# Shaping a minibinder for a Microbacterium endonuclease

The target is an ATP-dependent endonuclease from Microbacterium, possibly a single domain of it: MTVIIVEGESDRVALEILGARMGVELPRIVTVGGASGARRAISGLSDHSVVGLVDANERALFERVIERVYVCDPDLEGELVRALGVDAVEAVIAEQGELESFRRLQNQPAQRGRSVEAQLERFFGGRSGNKLRYAGLLAAAMPLDRVPAPLADLIRAVVASPRRGLSTPGGACAA

The starting design is an 80-residue minibinder: DEILEILDDDEDADSKFYKYFLSGENFRKFIKELKSAEDREKYLKKFKKFLKKLSPTFRKAFLAFLNFYDPELYEEVMKL

A model of the two together, with the target as the first chain:
Amino acid sequence: MTVIIVEGESDRVALEILGARMGVELPRIVTVGGASGARRAISGLSDHSVVGLVDANERALFERVIERVYVCDPDLEGELVRALGVDAVEAVIAEQGELESFRRLQNQPAQRGRSVEAQLERFFGGRSGNKLRYAGLLAAAMPLDRVPAPLADLIRAVVASPRRGLSTPGGACAA
Amino acid sequence: DEILEILDDDEDADSKFYKYFLSGENFRKFIKELKSAEDREKYLKKFKKFLKKLSPTFRKAFLAFLNFYDPELYEEVMKL
């Protein structure tokens, strides 16, 4: 039995949305508050296969407790923005009625010299709940053939070990 | 606590989606309650109204969830 360990609810949301859109059943996803939280969660999962989705700066810590980690570089939001492209991300922001707010952020003195990607990171982190909401919106807007490698690879790895249904073409069982 | 009561809550539809419906466990519980509800037709109408309040992006994702977890209910909802 496989369990997916993620650092935050944004990670869980993105995986759940992509899994549903891809028509696959994902194993349980457990959100932890860092490597120490992962160690505690894993101690209750002694007979489970465990995989992790982690931010790049947490990779080394998580690798001490999880054999297999998939790395978002620098983080989930960075992966999603890079895969979608800035124009598509801005379209999502516009759909939410927040494009003018984003433009005002871009024009702040502290922000004007920064990349659009850095400005987007600030925008998503600027209000409580925005990181979670936009993680979901970007995952829902993501073309399935452009899913970031760490997410796609994790999903492929956990689907290759199904809990129900068949792993062999000639051995069809329950339906 | 019945998950169906969430449909009556004045909370923003997108917030309801990612708060209550992204977990497979909660989504299956919602489906089970909806299918067994005494006033099923009333709750299906409320559910369709909720879907219309979702942002288009989240609506597509929610319908994908519904189709994945209960294709029969998905088709029933799409007929409304």
């Amino acid at each position: 039995m496989t369990v997916i360990i993620v650092e935050g609810e944004s990670d869980r949301v993105a995986l759940e949305i992509l899994g549903a859109r891809m028509g696959v059943e994902l194993p349980r996803i457990v959100t932890v508050g860092g490597a120490s939280g992962a160690r505690r969660a894993i101690s209750g999962l002694s007979d489970h296969s465990v995989v992790g989705l982690v931010d790049a700066n947490e990779r080394a810590l998580f690798e001490r407790v999880i054999e297999r980690v998939y790395v978002c570089d620098p983080d989930l939001e960075g992966e999603l923005v890079r895969a979608l492209g800035v124009d598509a991300v801005e379209a999502v922001i516009a759909e939410q009625g927040e494009l003018e707010s984003f433009r005002r952020l871009q024009n702040q003195p502290a922000q004007r010299g920064r990349s659009v990607e850095a400005q987007l990171e600030r925008f998503f982190g600027g209000r409580s709940g925005n990181k979670l909401r936009y993680a979901g919106l970007l995952a829902a807007a993501m073309p399935l053939d452009r899913v970031p490698a760490p997410l796609a690879d994790l999903i492929r790895a956990v689907v290759a070990s199904p809990r129900r249904g068949l792993s062999t073409p000639g051995g069809a069982c329950a339906a | 606590d019945e998950i169906l009561e969430i449909l009556d809550d004045d909370e923003d539809a997108d917030s309801k989606f990612y708060k209550y419906f992204l977990s497979g466990e909660n989504f299956r519980k919602f489906i089970k309650e909806l299918k067994s509800a005494e006033d099923r037709e009333k709750y299906l109408k409320k559910f369709k109204k909720f879907l219309k309040k979702l942002s288009p992006t989240f609506r597509k994702a929610f319908l994908a969830f519904l189709n994945f977890y209960d294709p029969e209910l998905y088709e029933e909802v799409m007929k409304l």

The site combines the target's nonpolar Val13, Ile17, Ala20, Leu137 and Ala140 with polar residues such as Arg12, Glu16 and Glu95, and a loop from Gly23 to Glu25. The binder meets it mainly through helix 5.

All structures and binding outcomes here are computed, not measured. Each round makes replacements in the best binder so far, called the reference.

## Round 1

What does valine in place of Ile6 do?

Prediction: Binding is about as likely as before, by the model. Neither side chain makes lasting contact with the target from this spot in helix 1. The starting design remains the reference.

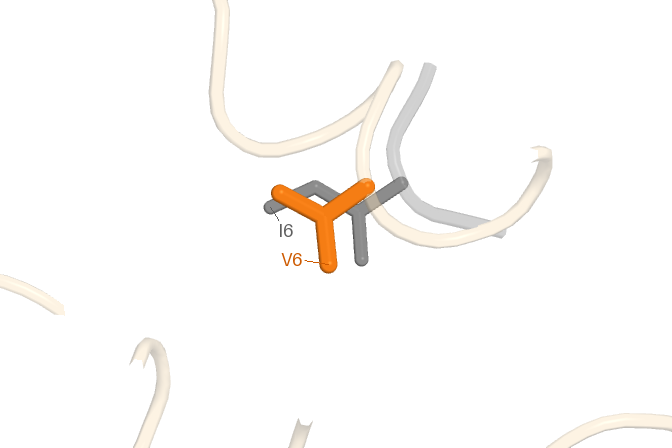
Valine in place of Ile6, with the old side chain gray and the new one orange; target residues, blue in other close-ups, are too distant to appear. The close-ups each come from a single predicted structure, whose polar contacts are dashed; the description keeps to bonds found in a majority of the models.

## Round 2

What about valine in place of Pro56 and threonine in place of Phe58?

Prediction: The predicted effect is neutral, and neither is kept. In helix 5, Pro56 rests against target Glu95, whereas Val56 makes a backbone hydrogen bond to it. Phe58 covers target Gly136 and Leu137, but threonine only grazes Leu137. Gains elsewhere, including a hydrogen bond from binder Asp14 to target Gln96, may offset that loss.

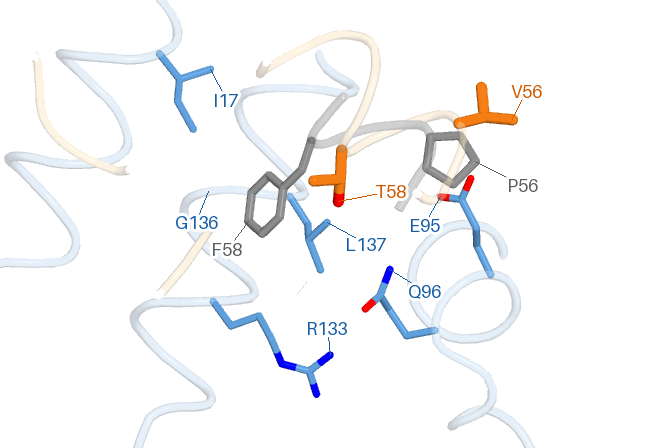
Valine in place of Pro56 and threonine in place of Phe58, near target Glu95, Gly136 and Leu137.

## Round 3

How do tryptophan in place of Phe58 and tyrosine in place of Phe68 fare?

Prediction: Predicted affinity is much higher, and this becomes the reference. Trp58 keeps target Gly136 and Leu137 and also reaches Arg133. Further along helix 5, Tyr68 retains the target's Gly23 to Glu25 loop and adds Ala20. The larger aromatics plausibly cover more surface, though neither can be credited alone.

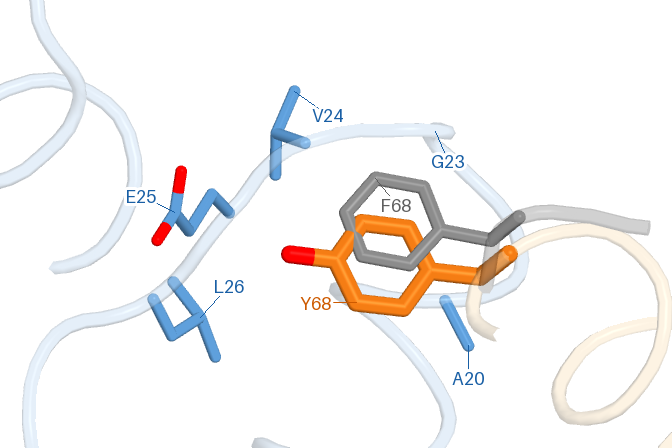
Tyrosine in place of Phe68, beside target Ala20, Gly23, Val24 and Glu25.

## Round 4

What follows from leucine in place of Ala64 and tyrosine in place of Phe65?

Prediction: The design is far less likely to bind, by the model, and is dropped. In the reference, these helix 5 residues lie against the target, Ala64 at Arg21 and Phe65 across Glu16, Ile17 and Ala20. The variant cannot be placed reliably, perhaps because the added bulk disturbs a close fit.

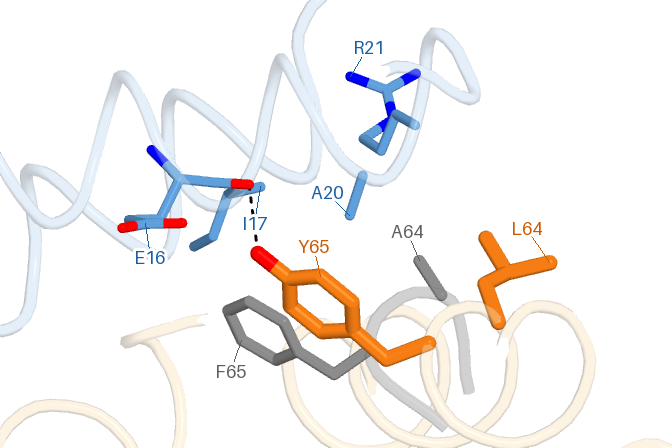
Leucine in place of Ala64 and tyrosine in place of Phe65, with target Glu16, Ile17, Ala20 and Arg21.

## Round 5

And arginine in place of Trp58, with leucine in place of Ala64?

Prediction: The predicted effect is strongly negative, so the reference stands. No dependable arrangement emerges. Arginine would trade a broad ring for a positive charge beside target Arg133, but leucine could also crowd target Arg21.

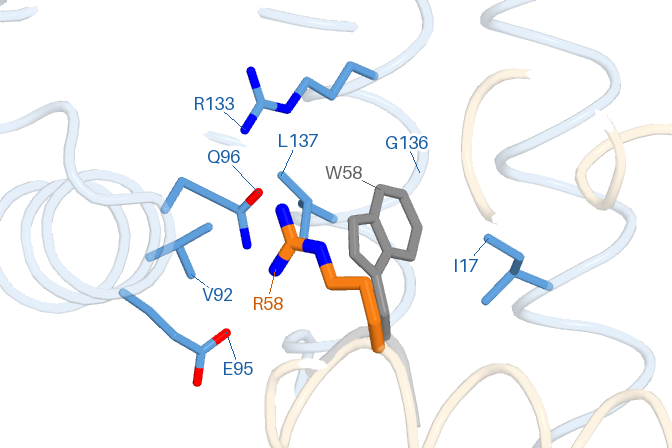
Arginine in place of Trp58, overlaid on the reference pose near target Arg133, Gly136 and Leu137.

## Round 6

What happens with lysine in place of Thr57 and methionine in place of Tyr68?

Prediction: Predicted affinity is far lower, and both are discarded. Thr57, in helix 5, hydrogen-bonds to target Glu95 while nestling against Leu137, Ala140 and Ala141. Lysine may be too long for that niche, and methionine offers the target's loop no ring. The variant's own contacts are uncertain.

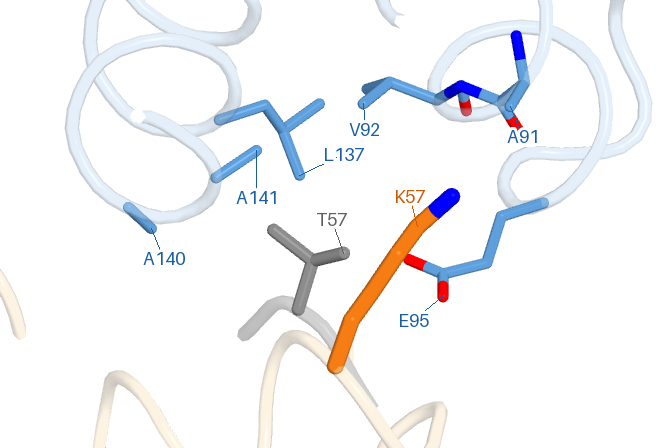
Lysine in place of Thr57, overlaid on the reference pose near target Glu95, Leu137, Ala140 and Ala141.

## Round 7

How about asparagine in place of Ser55 and isoleucine in place of Phe65?

Prediction: By the model, binding is much less likely, leaving the reference unchanged. The binder's loop residue Ser55 touches target Glu95 and hydrogen-bonds to Gln96. Asparagine might upset that geometry, or branched isoleucine might cover target Ile17 and Ala20 poorly. Without a trustworthy pose, both remain guesses.

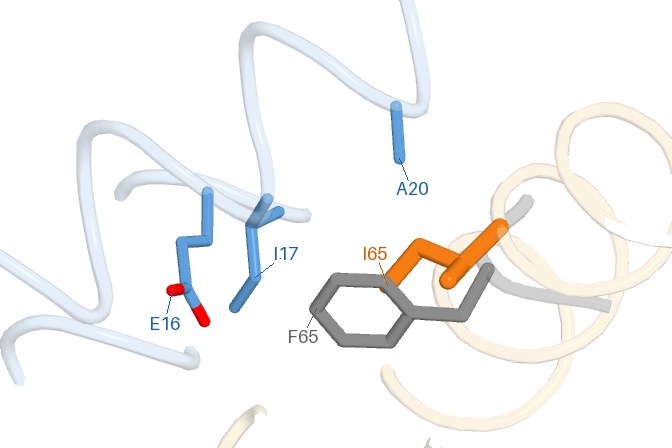
Isoleucine in place of Phe65, overlaid on the reference pose beside target Glu16, Ile17 and Ala20.

## Round 8

What does methionine in place of Asp1 do?

Prediction: The predicted effect is negative, so Asp1 stays. Neither residue holds a target contact at the binder's N-terminus, and the contacts leave this result unexplained.

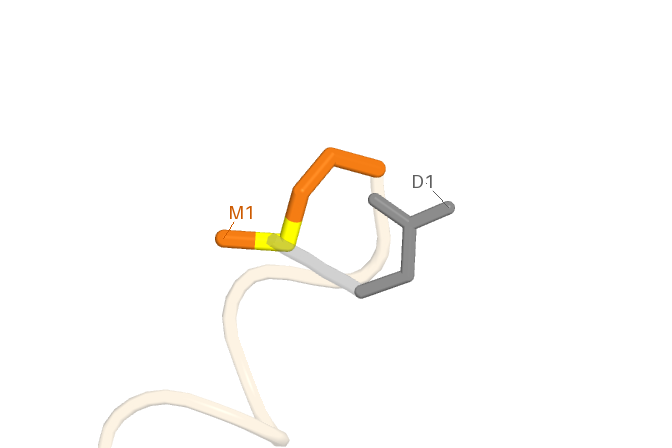
Methionine in place of Asp1, with no target residue near enough to show.

## Round 9

How does tyrosine in place of Leu22 fare?

Prediction: Predicted affinity is lower, and tyrosine is not kept. Leu22, in a binder loop, touches target Val13 and makes a backbone hydrogen bond to Arg12. Tyrosine lies against both and also hydrogen-bonds to Arg12. Despite the added contact, its ring may be an awkward fit.

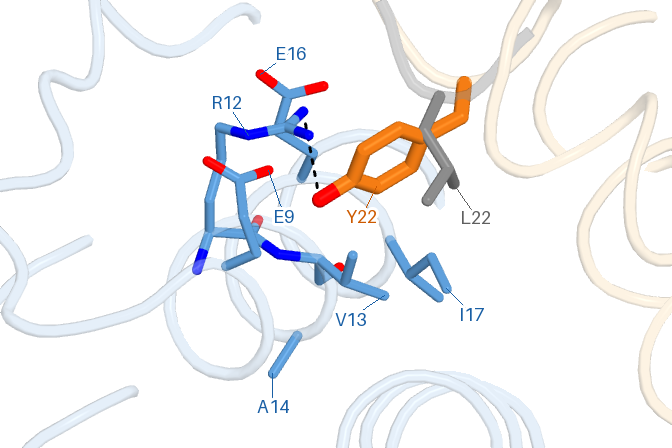
Tyrosine in place of Leu22 near target Arg12 and Val13, with the old binder overlaid on the new pose.

## Round 10

What comes of glutamate in place of Ser15?

Prediction: Predicted affinity is essentially unchanged, and the reference stays. This helix 2 position has no persistent target partner before or after, so the added charge probably matters little.

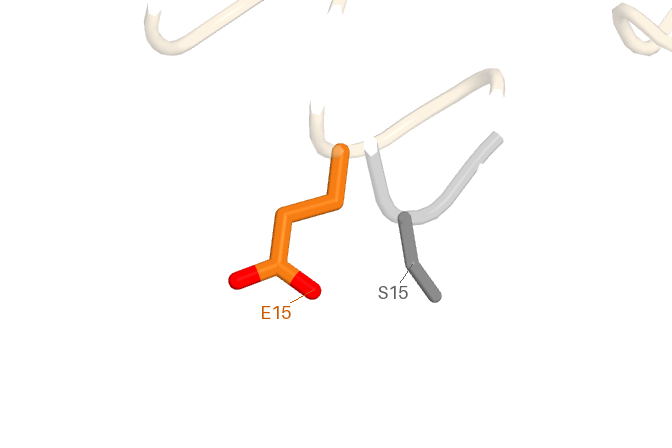
Glutamate in place of Ser15, with no target residue within drawing range.

## Round 11

What about alanine in place of both Ser23 and Phe65?

Prediction: The design is much less likely to bind, by the model, and is set aside. Its position on the target is unresolved. The binder's loop residue Ser23 only brushes target Arg12, so losing the ring over target Glu16, Ile17 and Ala20 seems the likelier cause.

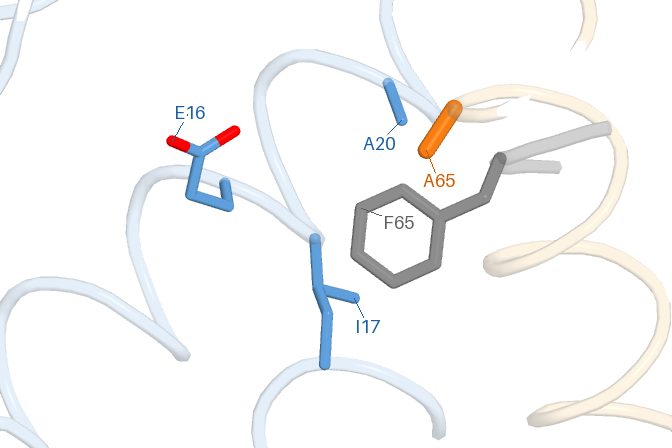
Alanine in place of Phe65, opposite target Glu16, Ile17 and Ala20.

## Round 12

What do tyrosine in place of Trp58 and tryptophan in place of Phe65 do?

Prediction: The predicted effect is sharply negative, and neither carries forward. The ring facing target Gly136 and Leu137 shrinks, the one facing Ile17 and Ala20 grows, and no convincing complex results. Aromatic character alone appears insufficient.

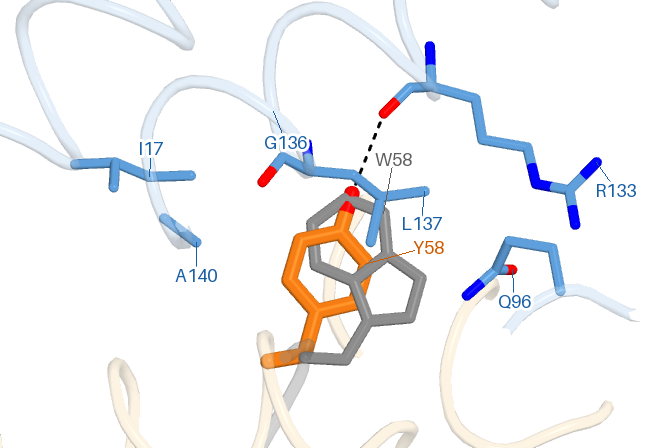
Tyrosine in place of Trp58, near target Arg133, Gly136 and Leu137.

## Round 13

What happens with leucine in place of Phe21 and arginine in place of Lys35?

Prediction: The design is far more likely to bind, by the model, and becomes the reference. Neither position, in helices 2 and 3 respectively, steadily touches the target before or after. Binder Gly24 gains a backbone hydrogen bond to target Glu16, suggesting an indirect adjustment that either replacement could cause.

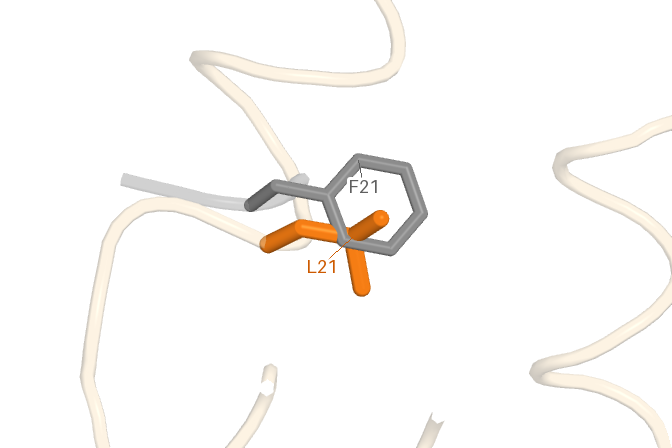
Leucine in place of Phe21, with no target residue close enough to appear.

## Round 14

How do phenylalanine in place of Trp58 and tyrosine in place of Phe65 fare?

Prediction: Predicted affinity is much lower, so the reference holds. Phe58 meets the same target residues as tryptophan. Tyr65 gains a hydrogen bond to target Glu16 but loses Ile17, and binder Gly24 loses its bond to Glu16. The hydroxyl may cost useful nonpolar packing, though the smaller ring at 58 could contribute.

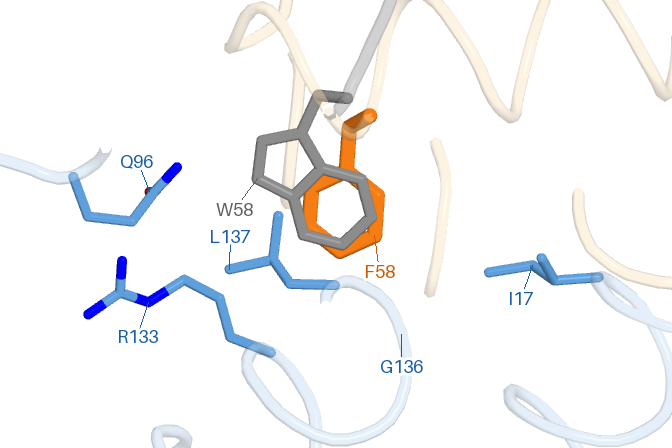
Phenylalanine in place of Trp58, beside target Arg133, Gly136 and Leu137.

## Round 15

And aspartate in place of Ser23, with arginine in place of Ala64?

Prediction: The predicted effect is strongly negative, and both are dropped. The binder has no reliable placement. Repulsion is plausible at either position, since Ser23 skims target Glu16 as well as Arg12, and Ala64 sits against target Arg21.

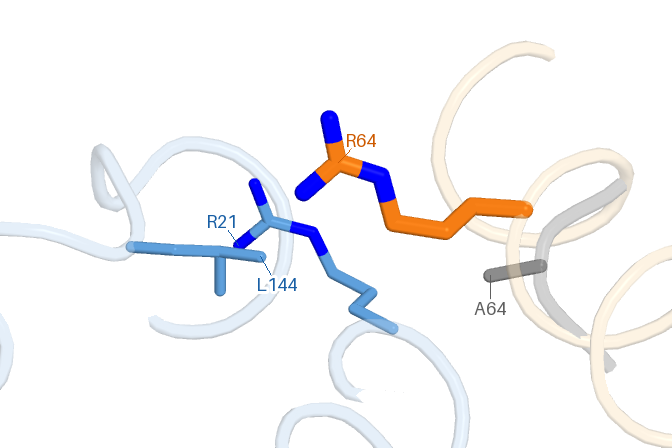
Arginine in place of Ala64, overlaid on the reference pose near target Arg21 and Leu144.

## Round 16

What does alanine in place of Leu22 do?

Prediction: The predicted effect is positive, making this the reference. Alanine gives up contact with target Val13 and Ile17 but keeps the backbone hydrogen bond to Arg12. Elsewhere, binder Arg28 gains a salt bridge to target Glu25. Together with round 9, this suggests the loop settles better with a small side chain.

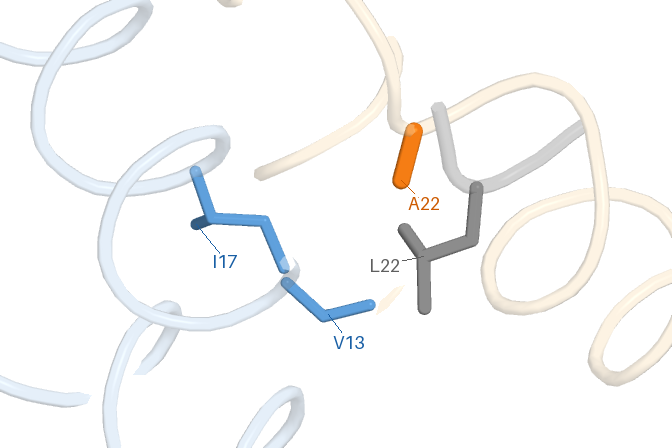
Alanine in place of Leu22, near target Val13 and Ile17.

## The resulting design

The best design overall comes from round 16: DEILEILDDDEDADSKFYKYLASGENFRKFIKELRSAEDREKYLKKFKKFLKKLSPTWRKAFLAFLNYYDPELYEEVMKL

It carries Leu21, Ala22, Arg35, Trp58 and Tyr68, and its predicted affinity is far higher than the starting design's.

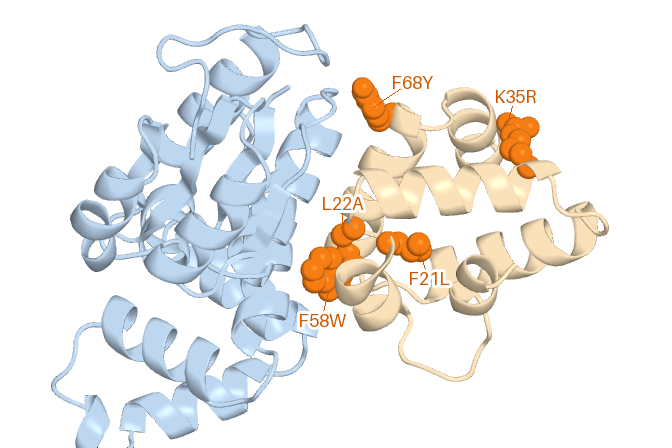
The final complex, with the target pale blue, the binder pale orange and side chains that differ from the start as orange spheres.

## What this target wants

The predictions favor a binder helix bearing three aromatics: Trp58 against target Arg133, Gly136 and Leu137, Phe65 against Glu16, Ile17 and Ala20, and Tyr68 along the Gly23 to Glu25 loop. Compact residues accompany them, with Thr57 hydrogen-bonding to target Glu95 and Ala64 beside target Arg21. These positions were only changed in pairs, so their individual preferences are inferred.

Around that core, the favored binder makes polar links from Ala22 to target Arg12, Gly24 to Glu16, Arg28 to Glu25 and Ser55 to Gln96. It also keeps the Leu21 and Arg35 pair, despite their lack of direct contact.

The predictions argue against bulk at binder positions 22 and 64, positive charge at 58 or 64 facing the target's arginines, and replacing Phe65: every variant without it has much lower predicted affinity.